# Supplementary Note: Stepwise mutation of a minibinder against an Mrr domain-containing protein

The target is a bacterial restriction endonuclease type IV Mrr domain-containing protein; the sequence shown may be one domain of it.

Target: MEKNDFTEKMRQWLESFFKRKLASTHTVLEVLAPTSSLAKLNNEHIKGLQNYSSWDFKPDVFGIIQDKTTKHKEVVLLNRSTSALSLKEIGEINCYARLTKSTLVFLASTRGLSSEVNILLLDDDIRKRILQLNGGGEITIFAWDEKSDSINQNSIVPFNKKDFLLN

Starting minibinder, the first parent sequence: GKVPVVESDSVEELIEIAKKVGAYKIEIYQPGDDDEFFVYLLDENGKIIAAVIMPQELEEEVEKLQ

Structure prediction before any mutation:
């Protein structure tokens, strides 16, 4: 799958995921594949976020959701790859997540997480150090199965995110 | 904590390992078309307590054990 096609597929998946999992508790303000760094996008919802002008980076997919009760706005990030995911991809998106204070963050690949990193992340202490986000969540990693045009249900890391992601 | 990882080409050995560690359930990890896949051995709380790396040829047989 070409990279731009996969980016759009992941944007569509994230929008659908929000409707399925979050619509009762959150309003979806934005789901887009940014064409420039977030600091330079002329988007009213991004400009309403604190510190957006320092976000000189471009995630593959960007979302903004707002809690219906507290009115708190949260940034959601998704990066995608057509290669096996390594510590490089994890570190990059975790850096973005720290700047945006995101607690919902995805890494998607057509090849999934590399076997070496998967073995490393079986250790709970190492996994938490590497995947943990501010607020106590973890980066959710999955493979996209191009044949079925869906998440590979046997590819989800951390393993305990399988139900959250699929149901 | 560190999770033991063992390579095996035997479903009988997989079953013996599962008994030895007290596994409640197994699950498969296979993100793509590799020549090997992982079998996760889970406790009653769904925590991975061991993993077995197996050749792809055994995937269908292992899937029947779930």
């Amino acid at each position: 799958m070409e990279k731009n096609d996969f980016t759009e597929k992941m944007r569509q998946w994230l929008e659908s995921f929000f409707k399925r999992k979050l619509a009762s508790t959150h309003t979806v303000l934005e789901v887009l594949a940014p064409t420039s760094s977030l600091a330079k996008l002329n988007n009213e919802h991004i400009k309403g976020l604190q510190n957006y002008s320092s976000w000189d980076f471009k995630p593959d997919v960007f979302g903004i959701i707002q809690d219906k009760t507290t009115k708190h706005k949260e940034v959601v990030l998704l990066n995608r790859s057509t290669s096996a995911l390594s510590l490089k991809e994890i570190g990059e998106i975790n850096c973005y997540a720290r700047l945006t204070k995101s607690t919902l963050v995805f890494l998607a690949s057509t090849r999934g997480l590399s076997s070496e990193v998967n073995i490393l992340l079986l250790d709970d202490d190492i996994r938490k150090r590497i995947l943990q986000l501010n607020g106590g969540g973890e980066i959710t990693i999955f493979a996209w199965d191009e044949k079925s045009d869906s998440i590979n249900q046997n590819s989800i890391v951390p393993f305990n995110k399988k139900d959250f992601l699929l149901n | 904590g560190k999770v033991p990882v063992v390579e095996s080409d035997s479903v009988e050995e997989l079953i013996e390992i599962a008994k030895k560690v007290g596994a409640y359930k197994i699950e498969i990890y296979q993100p793509g078309d590799d020549d090997e896949f992982f079998v996760y051995l889970l406790d009653e709380n769904g925590k991975i307590i061991a993993a077995v790396i197996m050749p792809q040829e055994l995937e269908e047989e292992v899937e029947k054990l779930q």

All structures and outcomes below are computed, not measured: they are in silico predictions of binding, ranked by a model's interface score.

## G32→A

The G32→A variant is superior to the parent sequence by the score. Binder residue 32 sits in the loop between strands 2 and 3. Glycine there only grazes target N152, whereas the alanine side chain packs against target R111. The added methyl group plausibly helps by giving this part of the loop a small nonpolar contact. A32 is carried forward into the parent sequence.

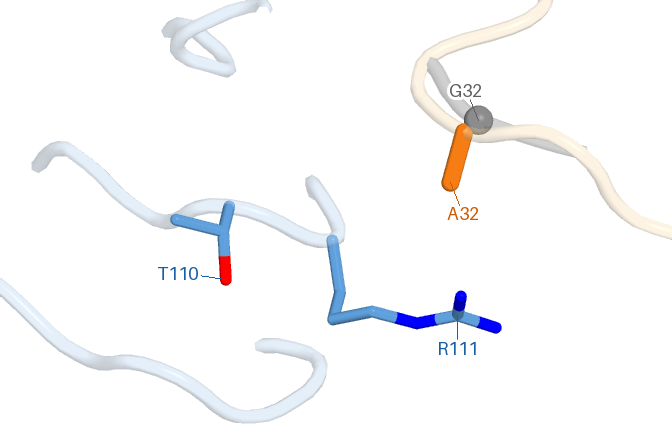
Close-up of G32→A, with the old side chain in gray, the new one in orange, and target residues T110 and R111 in blue. Throughout, dashed lines are the polar contacts of just the one model drawn; a bond that most other predictions lack is treated as absent in the text.

## E27→N with A32→T

Predicted affinity falls sharply when E27→N and A32→T are made together. E27, on binder strand 2, lies against target F159 and forms a salt bridge with target K162. N27 has neither contact and packs against target N154 instead. T32 still reaches R111 and adds A84, while binder P31 loses its packing against target S155. The likeliest reason for the drop is at position 27, where asparagine has no charge to pair with K162, but the two mutations are not separated. The parent sequence keeps E27 and A32.

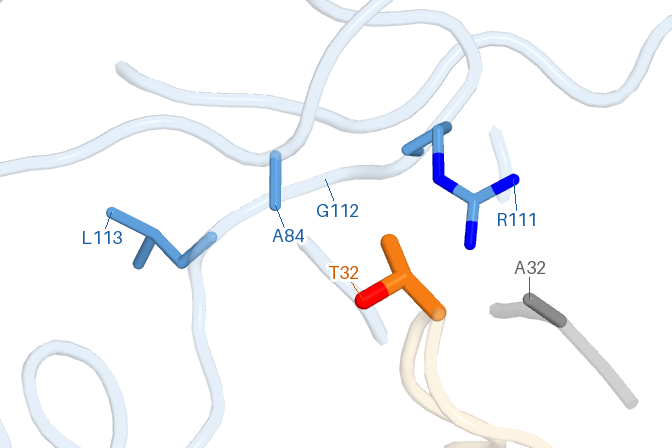
Close-up of A32→T, with the old binder laid onto the new pose and target residues A84, R111, G112 and L113 drawn.

## V5→T with Y40→F

This double variant, V5→T plus Y40→F, is inferior by the score. V5, on strand 1, makes light contact with target I119 and L122, and T5 keeps only the touch on L122. Y40, on strand 3, hydrogen-bonds to target N118 and packs against L122. F40 retains the packing but not the hydrogen bond. Phenylalanine lacks tyrosine's hydroxyl, so the lost polar contact with N118 may explain part of the decline, though V5→T could also contribute. Neither mutation is kept.

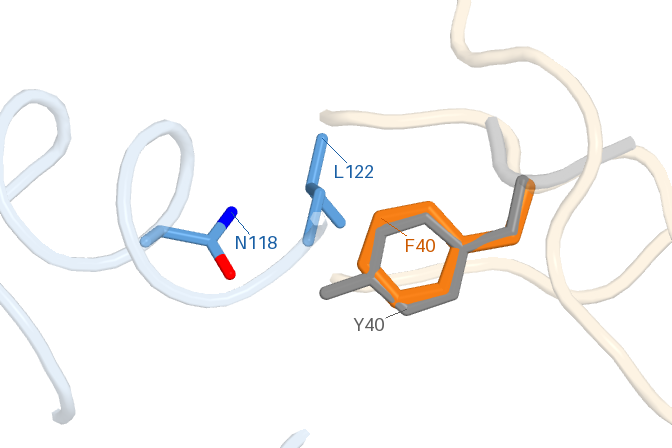
Close-up of Y40→F, with target residues N118 and L122 drawn.

## L42→I

With L42→I, the variant ranks level with the parent sequence. Residue 42 is on strand 3 of the binder, where both leucine and isoleucine pack against target F159. The two side chains are isomers, equally nonpolar and equal in size, which fits the lack of change. The parent sequence retains L42.

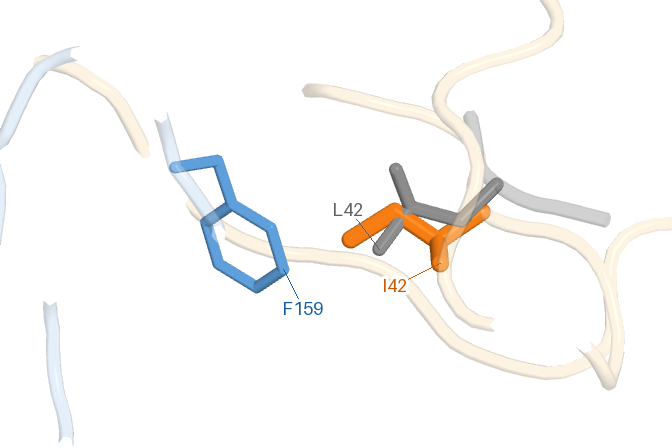
Close-up of L42→I, with target residue F159 drawn.

## A32→V

The A32→V variant is less likely to bind, by the model. V32 still packs against target R111, as A32 does. Elsewhere, binder K47 gains a contact with target D124, while binder F38 no longer packs against target S115. That loss may contribute, but the contacts at position 32 itself do not explain the result. A32 stays.

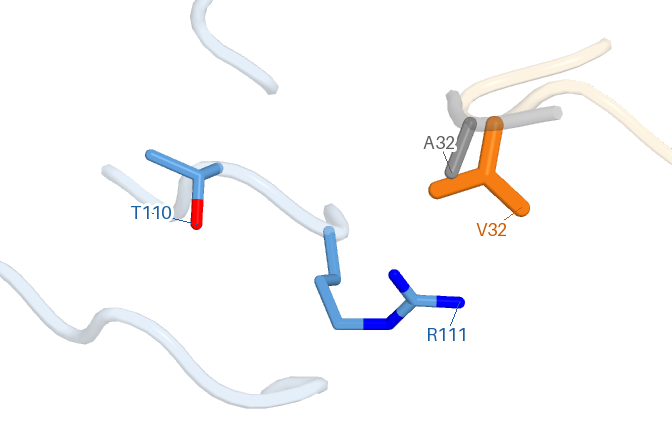
Close-up of A32→V, with target residues T110 and R111 drawn.

## D33→L, D34→E, A51→H and E63→Q

Computed binding goes down steeply for the variant carrying D33→L, D34→E, A51→H and E63→Q. In the parent sequence, loop residues D33 and D34 form salt bridges with target K147 and R111, respectively. A51, on strand 4, lightly meets target L122, and E63, on helix 2, has no lasting contact with the target. The model does not settle on a reliable placement for the variant, so its new contacts cannot be read. One probable cost is that leucine at 33 cannot pair with K147; glutamate at 34 at least preserves the negative charge. The four effects cannot be told apart, and none of the mutations is adopted.

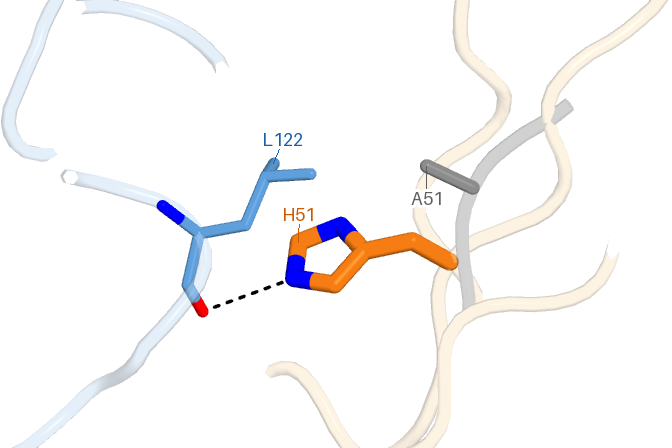
Close-up of A51→H, with target residue L122 drawn.

## A32→Y

The A32→Y variant is essentially tied with the parent sequence by the score. Like alanine, the much larger tyrosine packs against target R111, and no other contact change stands out. The loop seems able to accommodate the ring in this context, without any predicted benefit from its extra size. Alanine remains at position 32.

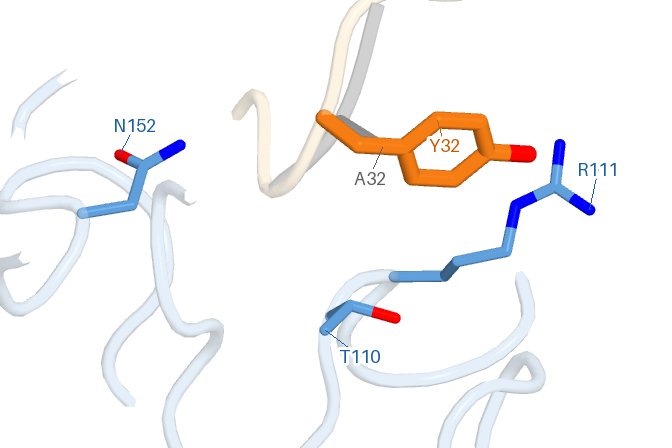
Close-up of A32→Y, with target residues T110, R111 and N152 drawn.

## A51→W

Replacing A51 with tryptophan, A51→W, gives a variant that ranks far lower. On strand 4, A51 only skims target L122, while W51 packs firmly against both I119 and L122. Yet three other binder residues lose packing: V3 against L122, P31 against S155 and F38 against S115. The large side chain probably displaces its neighbors, costing more than its own contacts return. As this is a single mutation, the predicted penalty belongs to it alone. A51 is retained.

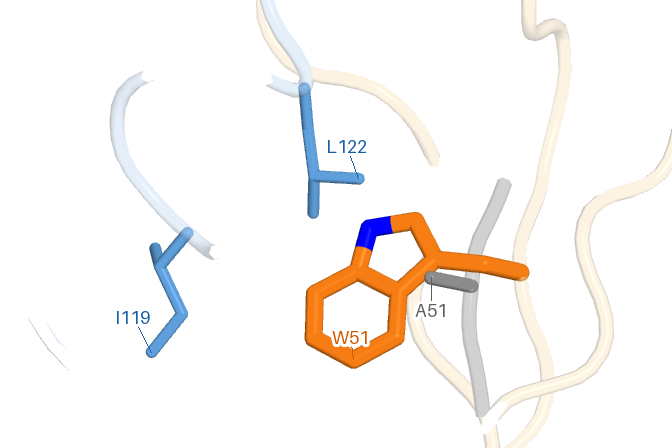
Close-up of A51→W, with target residues I119 and L122 drawn.

## I28→L with D33→Y

The pair I28→L and D33→Y makes the variant much less likely to bind, by the model. I28, on strand 2, packs against target N154, a contact that L28 reduces to a slight touch. D33 gives up its salt bridge with target K147, and Y33 only brushes T110, R111 and E146. Binder P31 also loses its packing against S155 and its backbone hydrogen bond to N152. A neutral tyrosine cannot replace aspartate's charge pairing with K147, a plausible source of the loss, although the contribution of I28→L is unresolved. Both original residues stay.

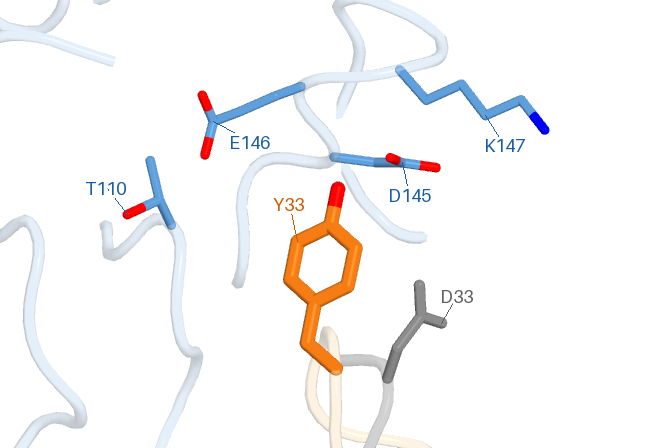
Close-up of D33→Y, with target residues T110, D145, E146 and K147 drawn.

## E27→M, P31→K, I48→V and A51→S

Predicted affinity drops a long way with E27→M, P31→K, I48→V and A51→S combined. In the parent sequence, E27 meets target F159 and K162. Loop residue P31 packs against G112 and S155, and its backbone hydrogen-bonds to N152. I48, in another loop, packs against L122, which A51 also lightly touches. No dependable pose emerges for the variant, leaving the replacement contacts unknown. Methionine's inability to form a salt bridge with K162 is one possible factor, but the result cannot be assigned to any one mutation. The parent sequence is unchanged.

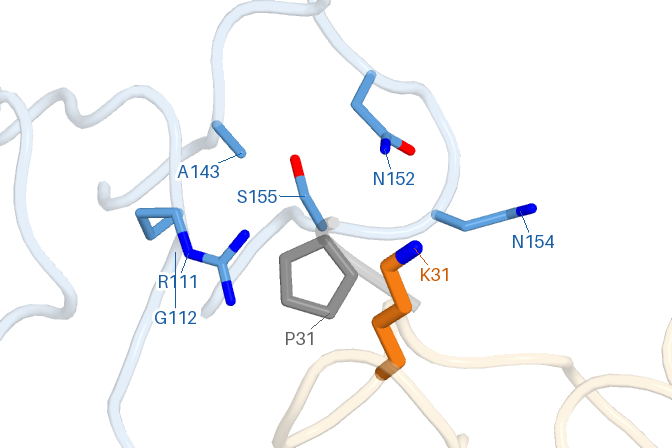
Close-up of P31→K, with the variant laid onto the earlier design's pose and target residues R111, G112, A143, N152, N154 and S155 drawn.

## G1→N with E27→Q

Together, G1→N and E27→Q yield a variant that is greatly inferior by the score. At the binder's first residue, light contact with target D123 and D125 gives way to a backbone-to-backbone hydrogen bond with D124. Q27 leaves F159 and K162 and packs against N154. Binder A32 gains A84 and I53 gains I119, but Q30 and P31 both lose backbone hydrogen bonds to N152, and P31 also loses S155. Glutamine is close to glutamate in size but uncharged, so the missing salt bridge is a reasonable partial explanation. G1 and E27 remain.

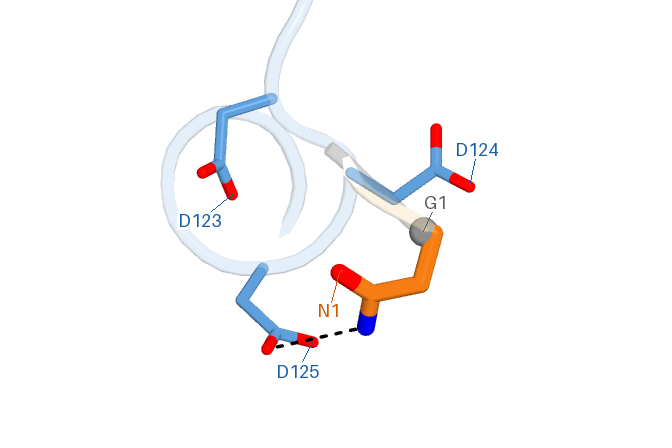
Close-up of G1→N, with the old binder laid onto the new pose and target residues D123, D124 and D125 drawn.

## D34→E with F38→R

Computed binding goes down for the variant with D34→E and F38→R. E34 maintains the salt bridge to target R111 made by D34. On strand 3, F38 packs against target S115 and I119; R38 exchanges that packing for a hydrogen bond to S115. A charged arginine is a poor substitute for phenylalanine beside the nonpolar I119, which may account for the decline, although D34→E is not ruled out. Neither mutation is carried forward.

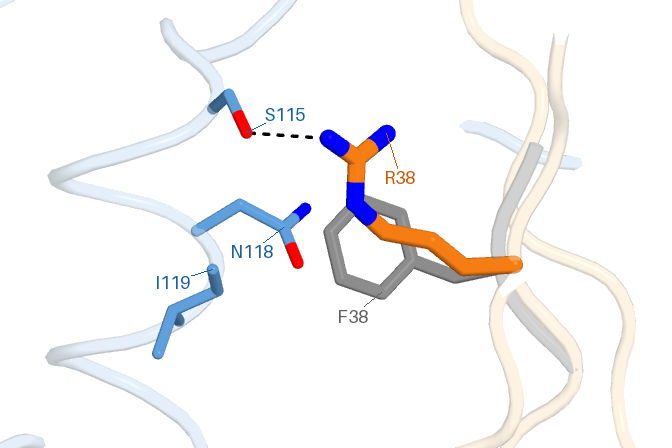
Close-up of F38→R, with target residues S115, N118 and I119 drawn.

## L42→V

The L42→V variant ranks higher than the parent sequence. Valine packs against target F159 just as leucine does, so the listed contacts do not explain the gain. What can be said is that a slightly smaller nonpolar side chain is accepted here. V42 joins the parent sequence.

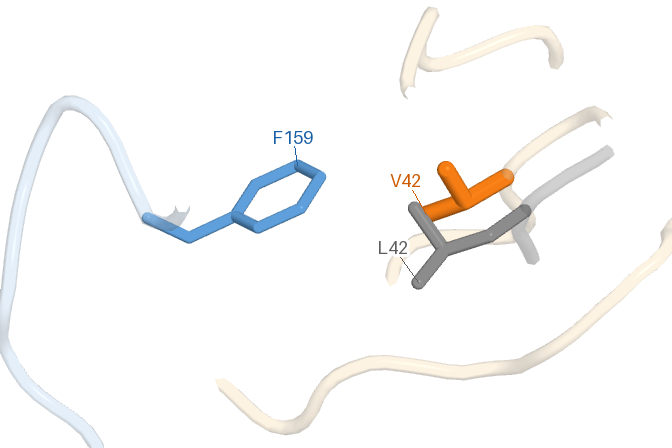
Close-up of L42→V, with target residue F159 drawn.

## Y29→Q with P31→V

Carrying Y29→Q and P31→V, this variant is more likely to bind, by the model. Y29, on strand 2, packs against target L113, N118, S155 and V157, and its side chain hydrogen-bonds to the backbone of L113. Q29 makes fewer contacts, packing against S155 while its side chain hydrogen-bonds to the backbone of I156. At position 31, proline's contacts with R111, G112 and S155 and its backbone hydrogen bond to N152 are replaced by valine's packing against S115 and N118. Glutamine's polar side chain suits the exposed backbone of I156, which may help, but the credit cannot be divided between the mutations. Both are carried forward.

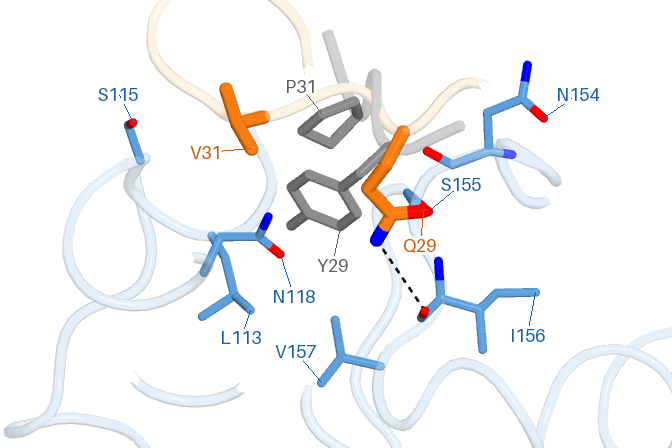
Close-up of Y29→Q and P31→V, with target residues L113, S115, N118, N154, S155, I156 and V157 drawn.

## Q30→E with F38→H

The score barely distinguishes the Q30→E, F38→H variant from the parent sequence. E30, in the loop after strand 2, keeps the backbone-to-backbone hydrogen bond with target N154, packs against that residue and adds a hydrogen bond to N152. H38 preserves F38's packing against S115, N118 and I119 and adds hydrogen bonds to S115 and N118. Binder Q29 also gains a hydrogen bond to N118. Histidine is both aromatic and polar, consistent with its keeping the packing while adding polar contacts, yet these additions bring no clear predicted gain. The parent sequence keeps Q30 and F38.

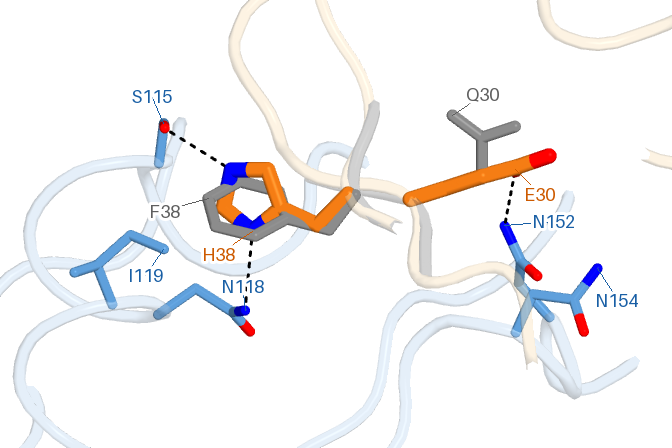
Close-up of F38→H and Q30→E, with target residues S115, N118, I119, N152 and N154 drawn.

## E27→Y, Q30→E, F38→H and G46→D

The variant combining E27→Y, Q30→E, F38→H and G46→D is superior by the score. Y27 still packs against target F159 but gives up the salt bridge with K162. In a loop, D46 packs against F159, which G46 merely grazes. E30 and H38 make the same new contacts as in the preceding variant. Binder V5 gains packing against I119, while V42 loses its contact with F159. Since Q30→E and F38→H alone leave the ranking level, the gain appears to depend on E27→Y, G46→D or their combination with that pair. An aromatic tyrosine facing the aromatic F159 is a plausible contributor. All four mutations enter the parent sequence.

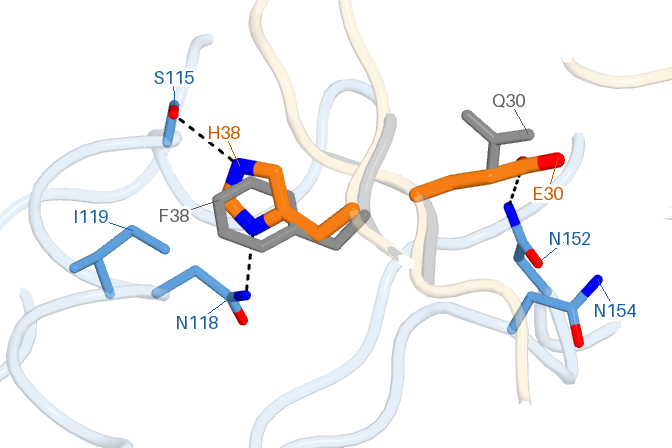
Close-up of F38→H and Q30→E within the four-mutation variant, with target residues S115, N118, I119, N152 and N154 drawn.

## E30→Y with A32→Y

Predicted affinity falls heavily with E30→Y and A32→Y. Y30 packs against target R111, A143, N154 and S155, and its side chain hydrogen-bonds to the backbone of R111, but E30's hydrogen bond to N152 is gone. Y32 still packs against A84 and R111, though it loses G112 and the backbone hydrogen bond to R111. Nearby, the side chains of Q29 and D33 lose hydrogen bonds to the backbones of S155 and S115, respectively. Two bulky rings so close together may disturb the loop. E30 and A32 are retained.

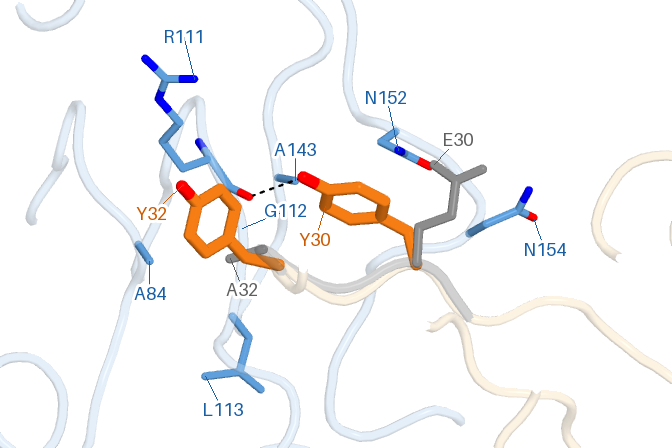
Close-up of A32→Y and E30→Y, with target residues A84, R111, G112, L113, A143, N152 and N154 drawn.

## The best-ranked sequence

The overall best is the variant with E27→Y, Q30→E, F38→H and G46→D, built on G32→A, L42→V, Y29→Q and P31→V. By the score it is far superior to the starting minibinder.

Best-ranked minibinder: GKVPVVESDSVEELIEIAKKVGAYKIYIQEVADDDEFHVYLVDENDKIIAAVIMPQELEEEVEKLQ

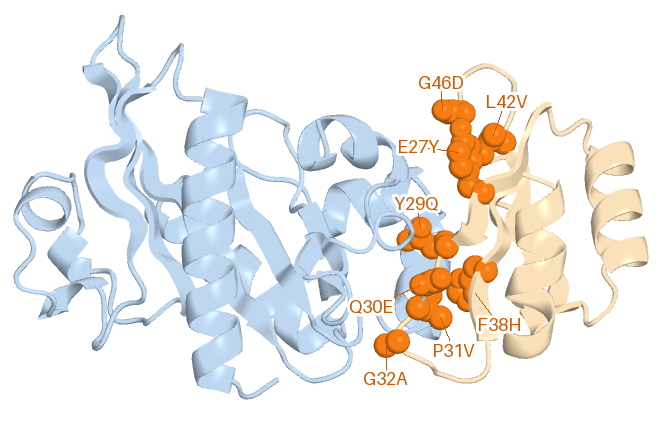
The whole final complex, with the target in pale blue, the binder in pale orange, and side chains that differ from the start shown as orange spheres.

## What this target wants from a binder

The predictions favor a nonpolar and aromatic patch against target F159 and L122, bordered by polar contacts. Binder Y27, Y40 and I48 supply much of that patch. At 27, tyrosine appears in the best sequence, while asparagine, glutamine and methionine appear only in much weaker combinations. Y40 is best left as tyrosine, which can both pack and hydrogen-bond to N118. Position 42 accepts small to medium nonpolar side chains, with valine preferred.

Around target S115, N118 and I119, position 38 favors an aromatic side chain. Histidine adds hydrogen bonds without a demonstrated gain of its own, while arginine appears in a weaker pair. Q29 and V31 are favored as a pair, their separate merits unknown.

In the loop facing R111, alanine is the safest choice at 32: valine is worse, and tyrosine brings no gain alone and accompanies a large loss beside Y30. Acidic side chains are favored at 33 and 34. Replacing D33 coincides with large losses, always alongside other mutations, and D34 pairs with R111. E30 offers a polar contact to N152.

Finally, position 51 should stay small. Tryptophan there is strongly disfavored on its own, even though it gains contacts, a reminder that a new contact helps only if the surrounding interface survives it.